Scientist: The surface to cover belongs to a YbgC/FadM family acyl-CoA thioesterase from Sphingomonadales. It is mostly one exposed β-strand, with a helix and some loops beside it. The binder is a 93-residue minibinder that lays a strand of its own along that edge. These are the two chains.
Target: MADPDDTLLPPTGQFDGARHRFPVRVYFDDTDAGGIVYHANYLRWFERARTEMIRSLGVDQQSAITGGEGAFAVTELAIRYVKPARLGDAVIVESTVVAVGAATWRVRQVALRGADLLAQADVRIGFIDPGGKARAQPRPWRTALASVLQSERHS
Starting binder: SRRLRLTLEVDGFVYEVDIESPIRFEVEASASRRGDDAVFDLHFRSARGVKIRVLISVRRGKDGGIESISFSFEPPGASLLLPGLRIVIELLS

The two are predicted to dock like this:
Amino acid sequence: MADPDDTLLPPTGQFDGARHRFPVRVYFDDTDAGGIVYHANYLRWFERARTEMIRSLGVDQQSAITGGEGAFAVTELAIRYVKPARLGDAVIVESTVVAVGAATWRVRQVALRGADLLAQADVRIGFIDPGGKARAQPRPWRTALASVLQSERHS
Amino acid sequence: SRRLRLTLEVDGFVYEVDIESPIRFEVEASASRRGDDAVFDLHFRSARGVKIRVLISVRRGKDGGIESISFSFEPPGASLLLPGLRIVIELLS
Repeated sequence: MADPDDTLLPPTGQFDGARHRFPVRVYFDDTDAGGIVYHANYLRWFERARTEMIRSLGVDQQSAITGGEGAFAVTELAIRYVKPARLGDAVIVESTVVAVGAATWRVRQVALRGADLLAQADVRIGFIDPGGKARAQPRPWRTALASVLQSERHS
Repeated sequence: SRRLRLTLEVDGFVYEVDIESPIRFEVEASASRRGDDAVFDLHFRSARGVKIRVLISVRRGKDGGIESISFSFEPPGASLLLPGLRIVIELLS
């Protein structure tokens, strides 16, 4: 008899090809008094989306942290704001791995409301040891990221 | 402190930089112009003696709002050294 009890789980998003798609609902605590989403809340959504994307790829950051190996950290981030998000909006965060190196990787992220682009970010992430120094990322993690790599070069 | 609001002026435009962290910190901030961007150079020291630098570039849009923000962190692991650090920038005028 199959286990029937796996019906209500936290959202993890899903890959559509190499593009990870993560759903977000805009709530009151995301917005200012006028109902416009605070700039910083896009960054929170993007972080959660990245977390779920790499979890889906088998990256276990908790074990690496507790084992003293290190963790991923954002080293650079640029975000462009195109249209405001508002209370009650259904937003999809799409994340695409666009570069993978020995110690770093880059991801392009967009926040979409239907066809509308709300914000776009370019993020560089490094693997950082407990002392704050860059370190080569674990080989299985590098391989997993490479499996969904979409080059920014044309076709 | 665990929260600071800074008011900084660049090219006659006034920005509020709201900084929050679960770990007590001090910050030295400077503001300058680089081309069309406002640049904020933030040097943090935490209660635990950790030093990090956050360089922030803000571009204004045609509508009088913020078009884009970029962040650069030193050392590369700065976000892990001061976990939970939140920086919000608003253009006031």
How do they meet?

Colleague: The binder's strand around 67–73 runs along the target's strand around 75–81. Backbone H-bonds join binder E67 to target Y81, I69 to I79, F71 to L77 and F73 to T75. The side chains of F71 and F73 lie over target L77 and over V74 and T75. A short binder helix adds L80, against target A71, A73 and I128, and L81, against target G132. All of this, and every outcome we discuss, comes from computed structures judged at the interface, not from measurements.

Scientist: The first mutant joins two edits on the binder strand, S68→W + F73→E. S68 rests against target R80, while F73 covers V74 and T75 and makes the backbone H-bond to T75. What happens?

Colleague: It is much less likely to bind, by the model, so the starting design remains the working design. The predicted placement is too uncertain to read contacts from. Putting a charge where an aromatic ring covered V74 may be part of the problem, but the two edits can't be separated here.

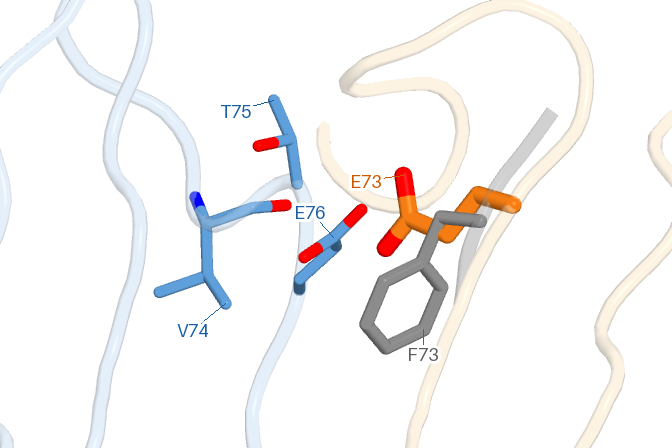
F73→E on the binder, laid onto the earlier design's pose, near target V74, T75 and E76; the old side chain is gray, the new one orange and the target's residues blue. These views use one predicted model apiece and draw its polar contacts as dashes; some don't hold up in repeat predictions, and the text doesn't count them.

Scientist: Now F73→L alone, a greasy side chain for a greasy side chain at the same spot over target V74 and T75.

Colleague: This mutant is expected to be a weaker binder, and the working design is unchanged. L73 only grazes V74 and T75, and the backbone H-bond to T75 is no longer seen. F71 picks up contact with V74, which doesn't make up for it. Leucine is smaller than phenylalanine and has no ring, so it probably covers this patch less well.

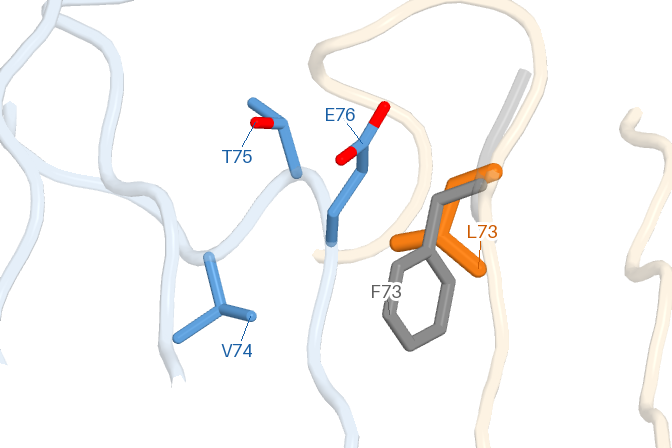
F73→L on the binder, with target V74, T75 and E76.

Scientist: Take S68→D, again by itself. The serine sits against target R80, so an acid would put opposite charges side by side. Does the model like it?

Colleague: No: the predicted binding is much weaker, and the edit is dropped. The charge argument sounds reasonable, but the model doesn't settle on a clear placement for this mutant. With no contacts to trust, the reason stays open.

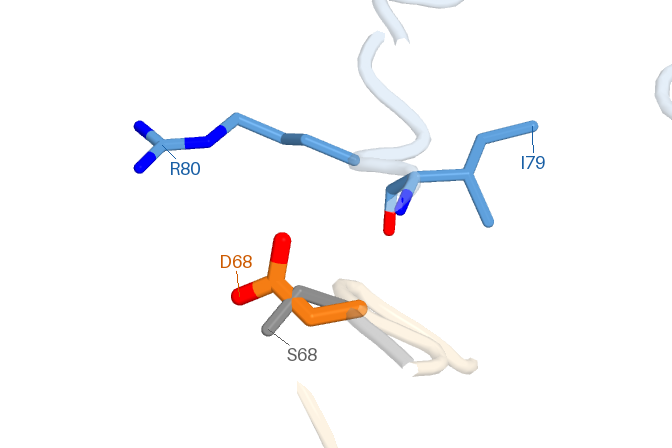
S68→D on the binder, with target I79 and R80.

Scientist: Moving to the binder's short helix, S79→V swaps a small polar side chain for a small greasy one. S79 just grazes target A73 and V74.

Colleague: By the model, this mutant is about as likely to bind as its parent, so the edit isn't kept. V79 makes the same light contact with A73 and V74. Since the contact hardly changes, a flat result is no surprise.

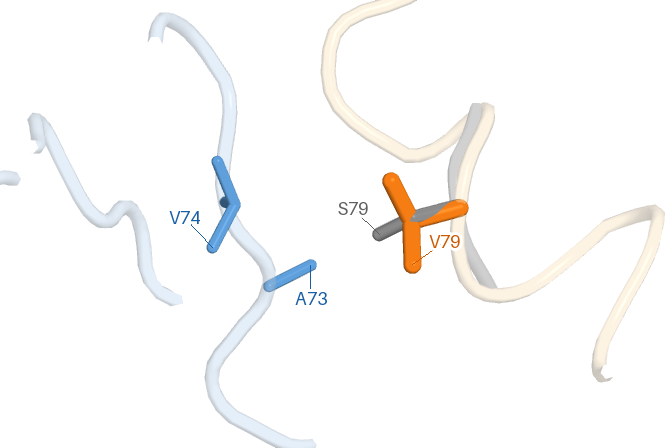
S79→V on the binder, with target A73 and V74.

Scientist: Back on the strand, I69→M + S72→R. I69 pairs with target I79 through its backbone and rests its side chain on Y81. S72 makes only light contact with T75 and E76.

Colleague: This one is more likely to bind, by the model, and both edits go into the working design. The listed contacts look the same as before: M69 keeps the H-bond to I79 and the contact with Y81, and R72 still only skims T75 and E76. Arginine's positive charge near E76 might help, but that is a guess, and nothing shows which edit matters.

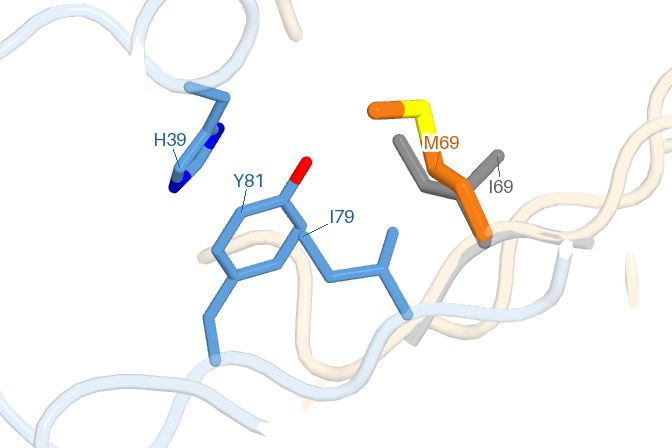
I69→M on the binder, with target H39, I79 and Y81.

Scientist: From that new working design, G77→I puts a bulky side chain in the loop just before the helix. The glycine lightly touches target A73, I128 and G132.

Colleague: The mutant is predicted to bind less well, and G77 stays. I77 does gain firm contact with I128 and G132, and its neighbor P76 now reaches T75. But L80 loses its hold on I128. The larger side chain may be taking room that L80 was using, so the new contact comes at the cost of an old one.

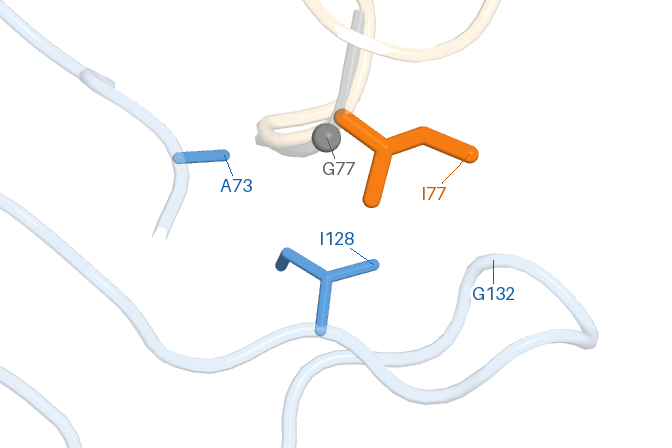
G77→I on the binder, with target A73, I128 and G132.

Scientist: Next, R5→V + S79→D. R5, on the binder's first strand, has no steady contact with the target, and S79 still only brushes A73 and V74.

Colleague: The model expects a far weaker binder, and neither edit is kept. V5 touches nothing on the target and D79 touches no more than the serine did. The losses are nearby: F73 comes away from T75, and L80 from A71 and I128. A negative charge beside a greasy patch is a plausible cause, but R5→V came along with it.

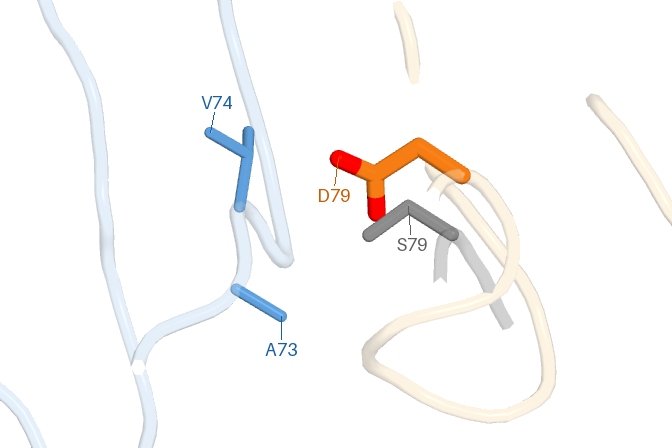
S79→D on the binder, with target A73 and V74.

Scientist: And F71→L + E90→D? F71 covers target L43 and L77 and pairs with L77 through its backbone. E90, on the binder's last strand, brushes Y38.

Colleague: Less likely to bind, according to the model, so the working design stands. L71 keeps the backbone H-bond and its contact with L77 but no longer reaches L43. D90 loses Y38, and M69 loses Y81. New contacts from R72 to E76 and from P76 to T75 don't offset this. The smaller leucine probably covers less surface than the ring did, though E90→D may contribute.

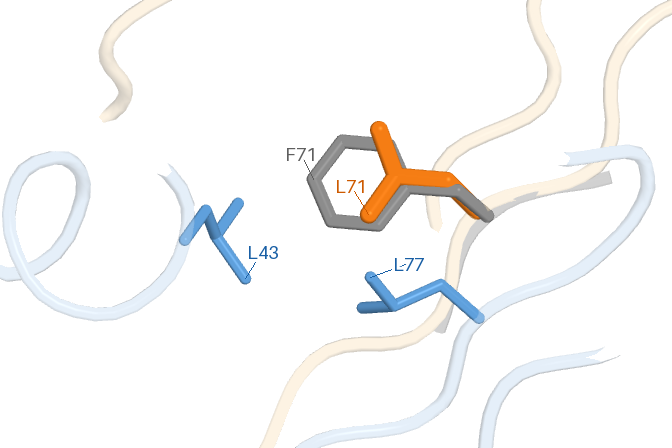
F71→L on the binder, with target L43 and L77.

Scientist: Here is an edit away from the target: P83→G, in the loop after the helix. P83 has no steady contact.

Colleague: By the model, this mutant is much more likely to bind, and it becomes the working design. G83 has no steady contact either, so the gain isn't a new touch at this position. Glycine makes a backbone more flexible than proline does, which might let the helix and strands settle better, but the contacts can't confirm that.

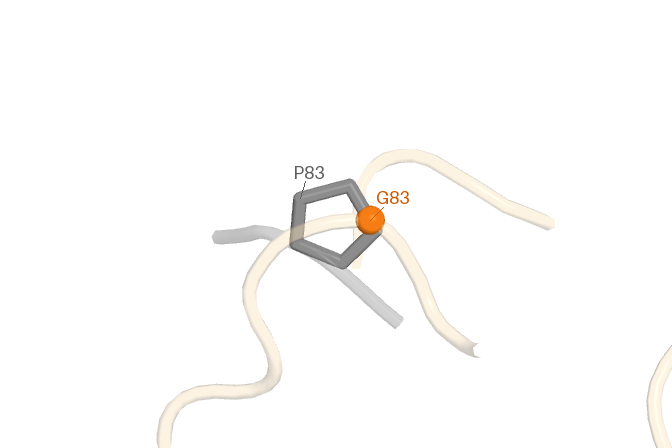
P83→G on the binder, with no target residue close enough to be drawn.

Scientist: With G83 in place, consider L80→I + L81→H on the helix. L80 sits against target A71, A73 and I128, and L81 against G132.

Colleague: The predicted binding drops sharply, and both leucines stay. The binder shifts on the target, leaving I80 with a faint touch on L43 and E47, and H81 with one on E47. The backbone H-bond from G77 to G132, present in the working design, is lost, as is V88's contact with A40. M69, P76 and L82 gain contacts with I79, I128 and A40, without rescuing it. Histidine is more polar than leucine and may suit this spot poorly, but the pair can't be split.

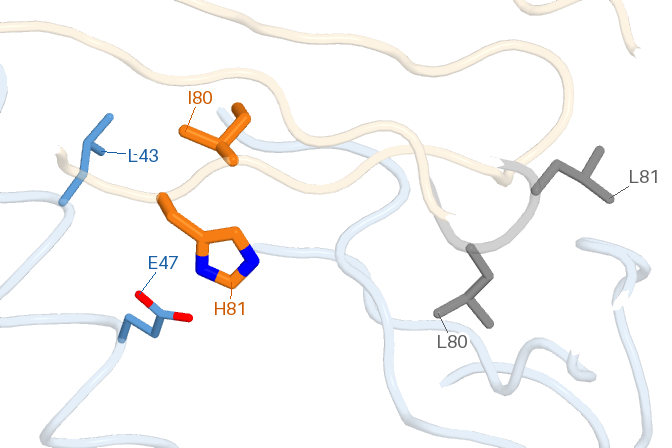
L80→I and L81→H, with the old binder laid onto the new pose, near target L43 and E47.

Scientist: S79→D comes up again, this time without any partner. In the present working design, S79 has no steady contact with the target.

Colleague: It is expected to be a much weaker binder, and S79 stays. D79 makes no steady contact, yet the H-bond from G77 to G132 goes, along with L80's contact with I128 and L81's with G132. So the aspartate is harmful by itself in this design, while valine made little difference in the earlier one. That points to the charge rather than to any change of the serine.

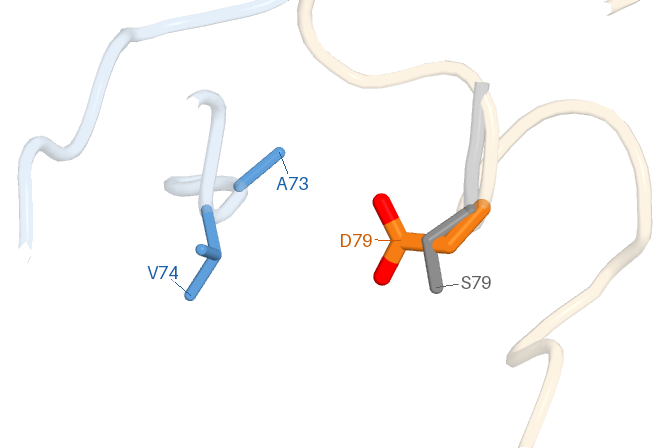
S79→D on the binder as a single edit, with target A73 and V74.

Scientist: What about A78→F + E90→D? A78, at the start of the helix, has no steady contact, and E90 lightly touches Y38, H39 and A40.

Colleague: Much less likely to bind, by the model; the working design doesn't change. The pose shifts, F78 finds no steady contact, and D90 keeps only a light touch on Y38. G77 loses its H-bond to G132, and L80 lets go of A73 and I128. A large ring in place of a small alanine may push the helix out of position, but there are two edits here.

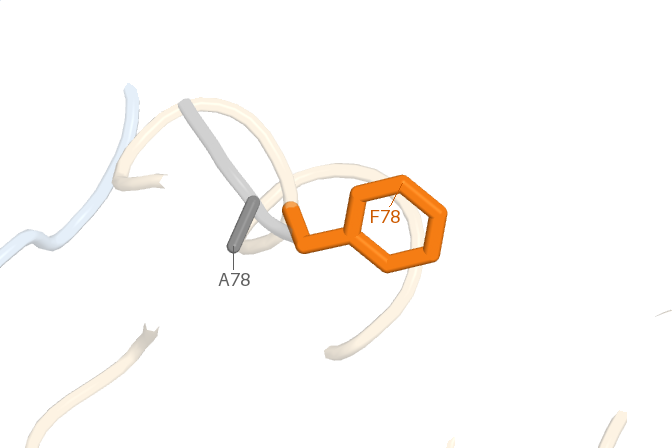
A78→F on the binder, from the mutant that also carries E90→D, with no target residue close enough to be drawn.

Scientist: Then A78→F alone, from the same working design, to see what the ring does without E90→D.

Colleague: The model again predicts much weaker binding, so A78 is kept. F78 still has no steady contact, and the H-bond from G77 to G132 and L81's contact with G132 both disappear. The ring is enough to do harm without E90→D, and its size is the likely reason.

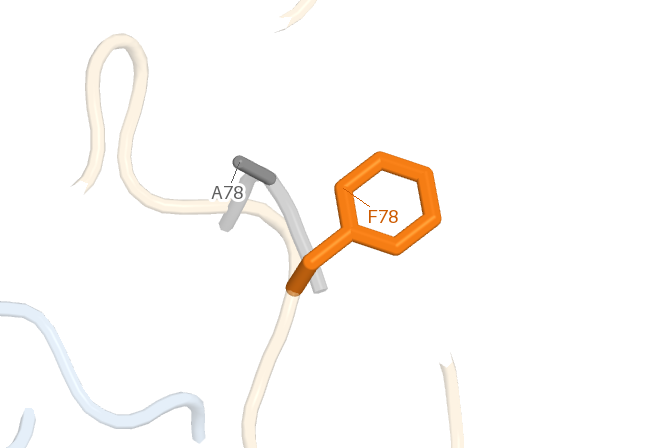
A78→F as a single edit, with the old binder laid onto the new pose and no target residue close enough to be drawn.

Scientist: R86→V is on the binder's last strand. The arginine has no steady contact with the target. Does losing its charge matter?

Colleague: It does to the model, which rates this mutant far less likely to bind, so R86 stays. V86 has no steady contact either, and no change at the interface explains the drop. The arginine may matter within the binder itself, but that is speculation.

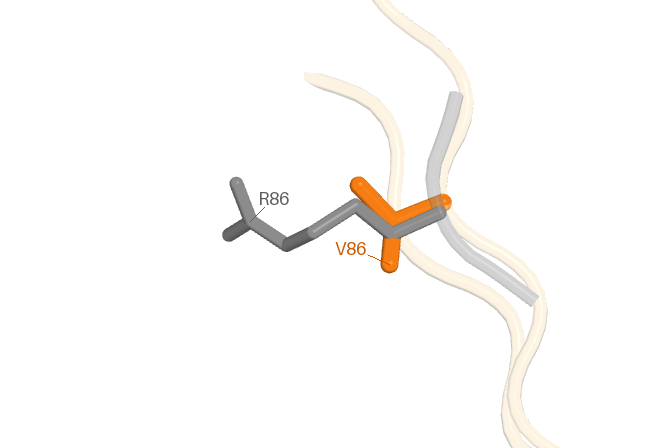
R86→V on the binder, with no target residue close enough to be drawn.

Scientist: G77→I returns, now with S46→D. S46 is on a strand with no steady contact, and G77 makes the backbone H-bond to G132.

Colleague: It is predicted to be a much weaker binder, and neither edit is carried forward. I77's backbone now pairs with V74 instead of G132. P76 gains A73 and I128, but F73 loses T75, and L80 loses A71 and A73. As before, bulk at 77 seems to disturb its neighbors, though S46→D may share the blame.

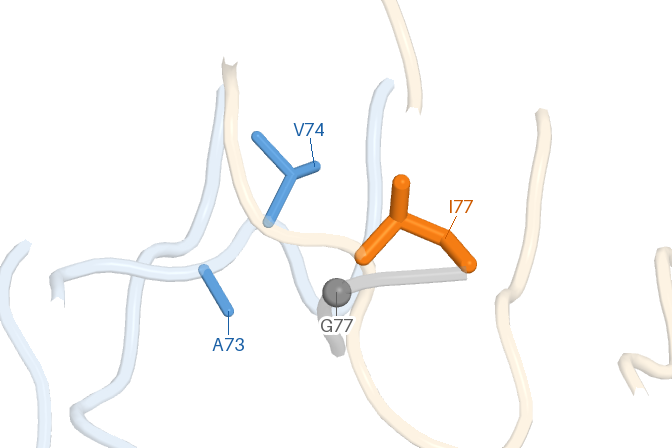
G77→I, with the old binder laid onto the new pose, near target A73 and V74.

Scientist: And F71→L + A78→F, which shrinks one side chain and enlarges another? F71 covers L43 and L77 and pairs with L77; A78 has no steady contact.

Colleague: Far less likely to bind, by the model, so both original residues stay. L71 keeps its backbone H-bond to L77 but loses its side-chain contacts, and F78 only skims I128 and G132. The H-bond from G77 to G132 is gone, and so is L80's contact with A71 and A73. A78→F is harmful alone, so this mutant says little new about F71.

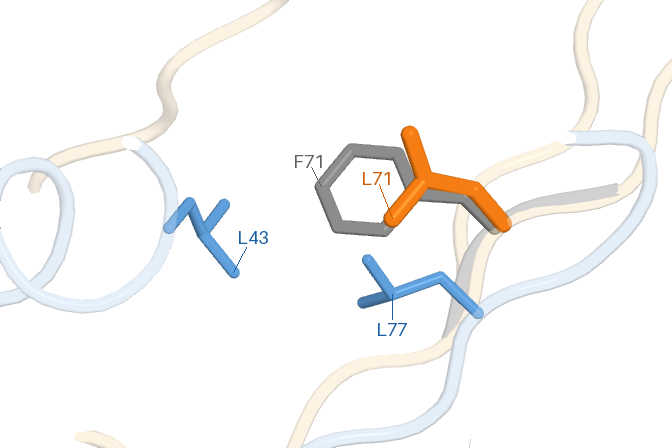
F71→L on the binder, with target L43 and L77.

Scientist: Which design is best overall, then?

Colleague: The one carrying I69→M + S72→R and P83→G. It is expected to be a much stronger binder than the starting design.
Final binder: SRRLRLTLEVDGFVYEVDIESPIRFEVEASASRRGDDAVFDLHFRSARGVKIRVLISVRRGKDGGIESMSFRFEPPGASLLLGGLRIVIELLS

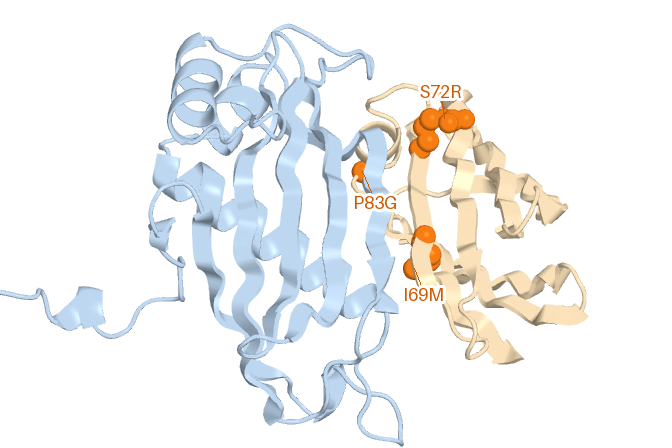
The whole final complex, with the target pale blue, the binder pale orange and the side chains that differ from the start shown as orange spheres.

Scientist: So what does this target want from a binder?

Colleague: The predictions favor a strand that pairs with the target's edge from T75 to Y81, through the backbones of E67, M69, F71 and F73. On that strand, position 73 wants a large aromatic over V74 and T75, since leucine alone does worse. Position 71 probably wants one too, over L43 and L77, but leucine was only tried there alongside other edits. Position 68 is best left as a small serine against R80: aspartate fails alone, and tryptophan fails in company. M69 and R72 are favored as a pair, with credit unassigned.

Beside the strand, keep leucines at 80 and 81 against A71, A73, I128 and G132, where the only alternative tried, isoleucine with histidine, does much worse. Keep glycine at 77, where its backbone can reach G132; isoleucine lowers the prediction alone and also with S46→D.

Among positions with little or no contact, avoid a negative charge at 79 and a bulky ring at 78. Keep R86 and favor glycine at 83, although the contacts explain neither. Residues that never touch the target can still decide how well the others are predicted to sit on it.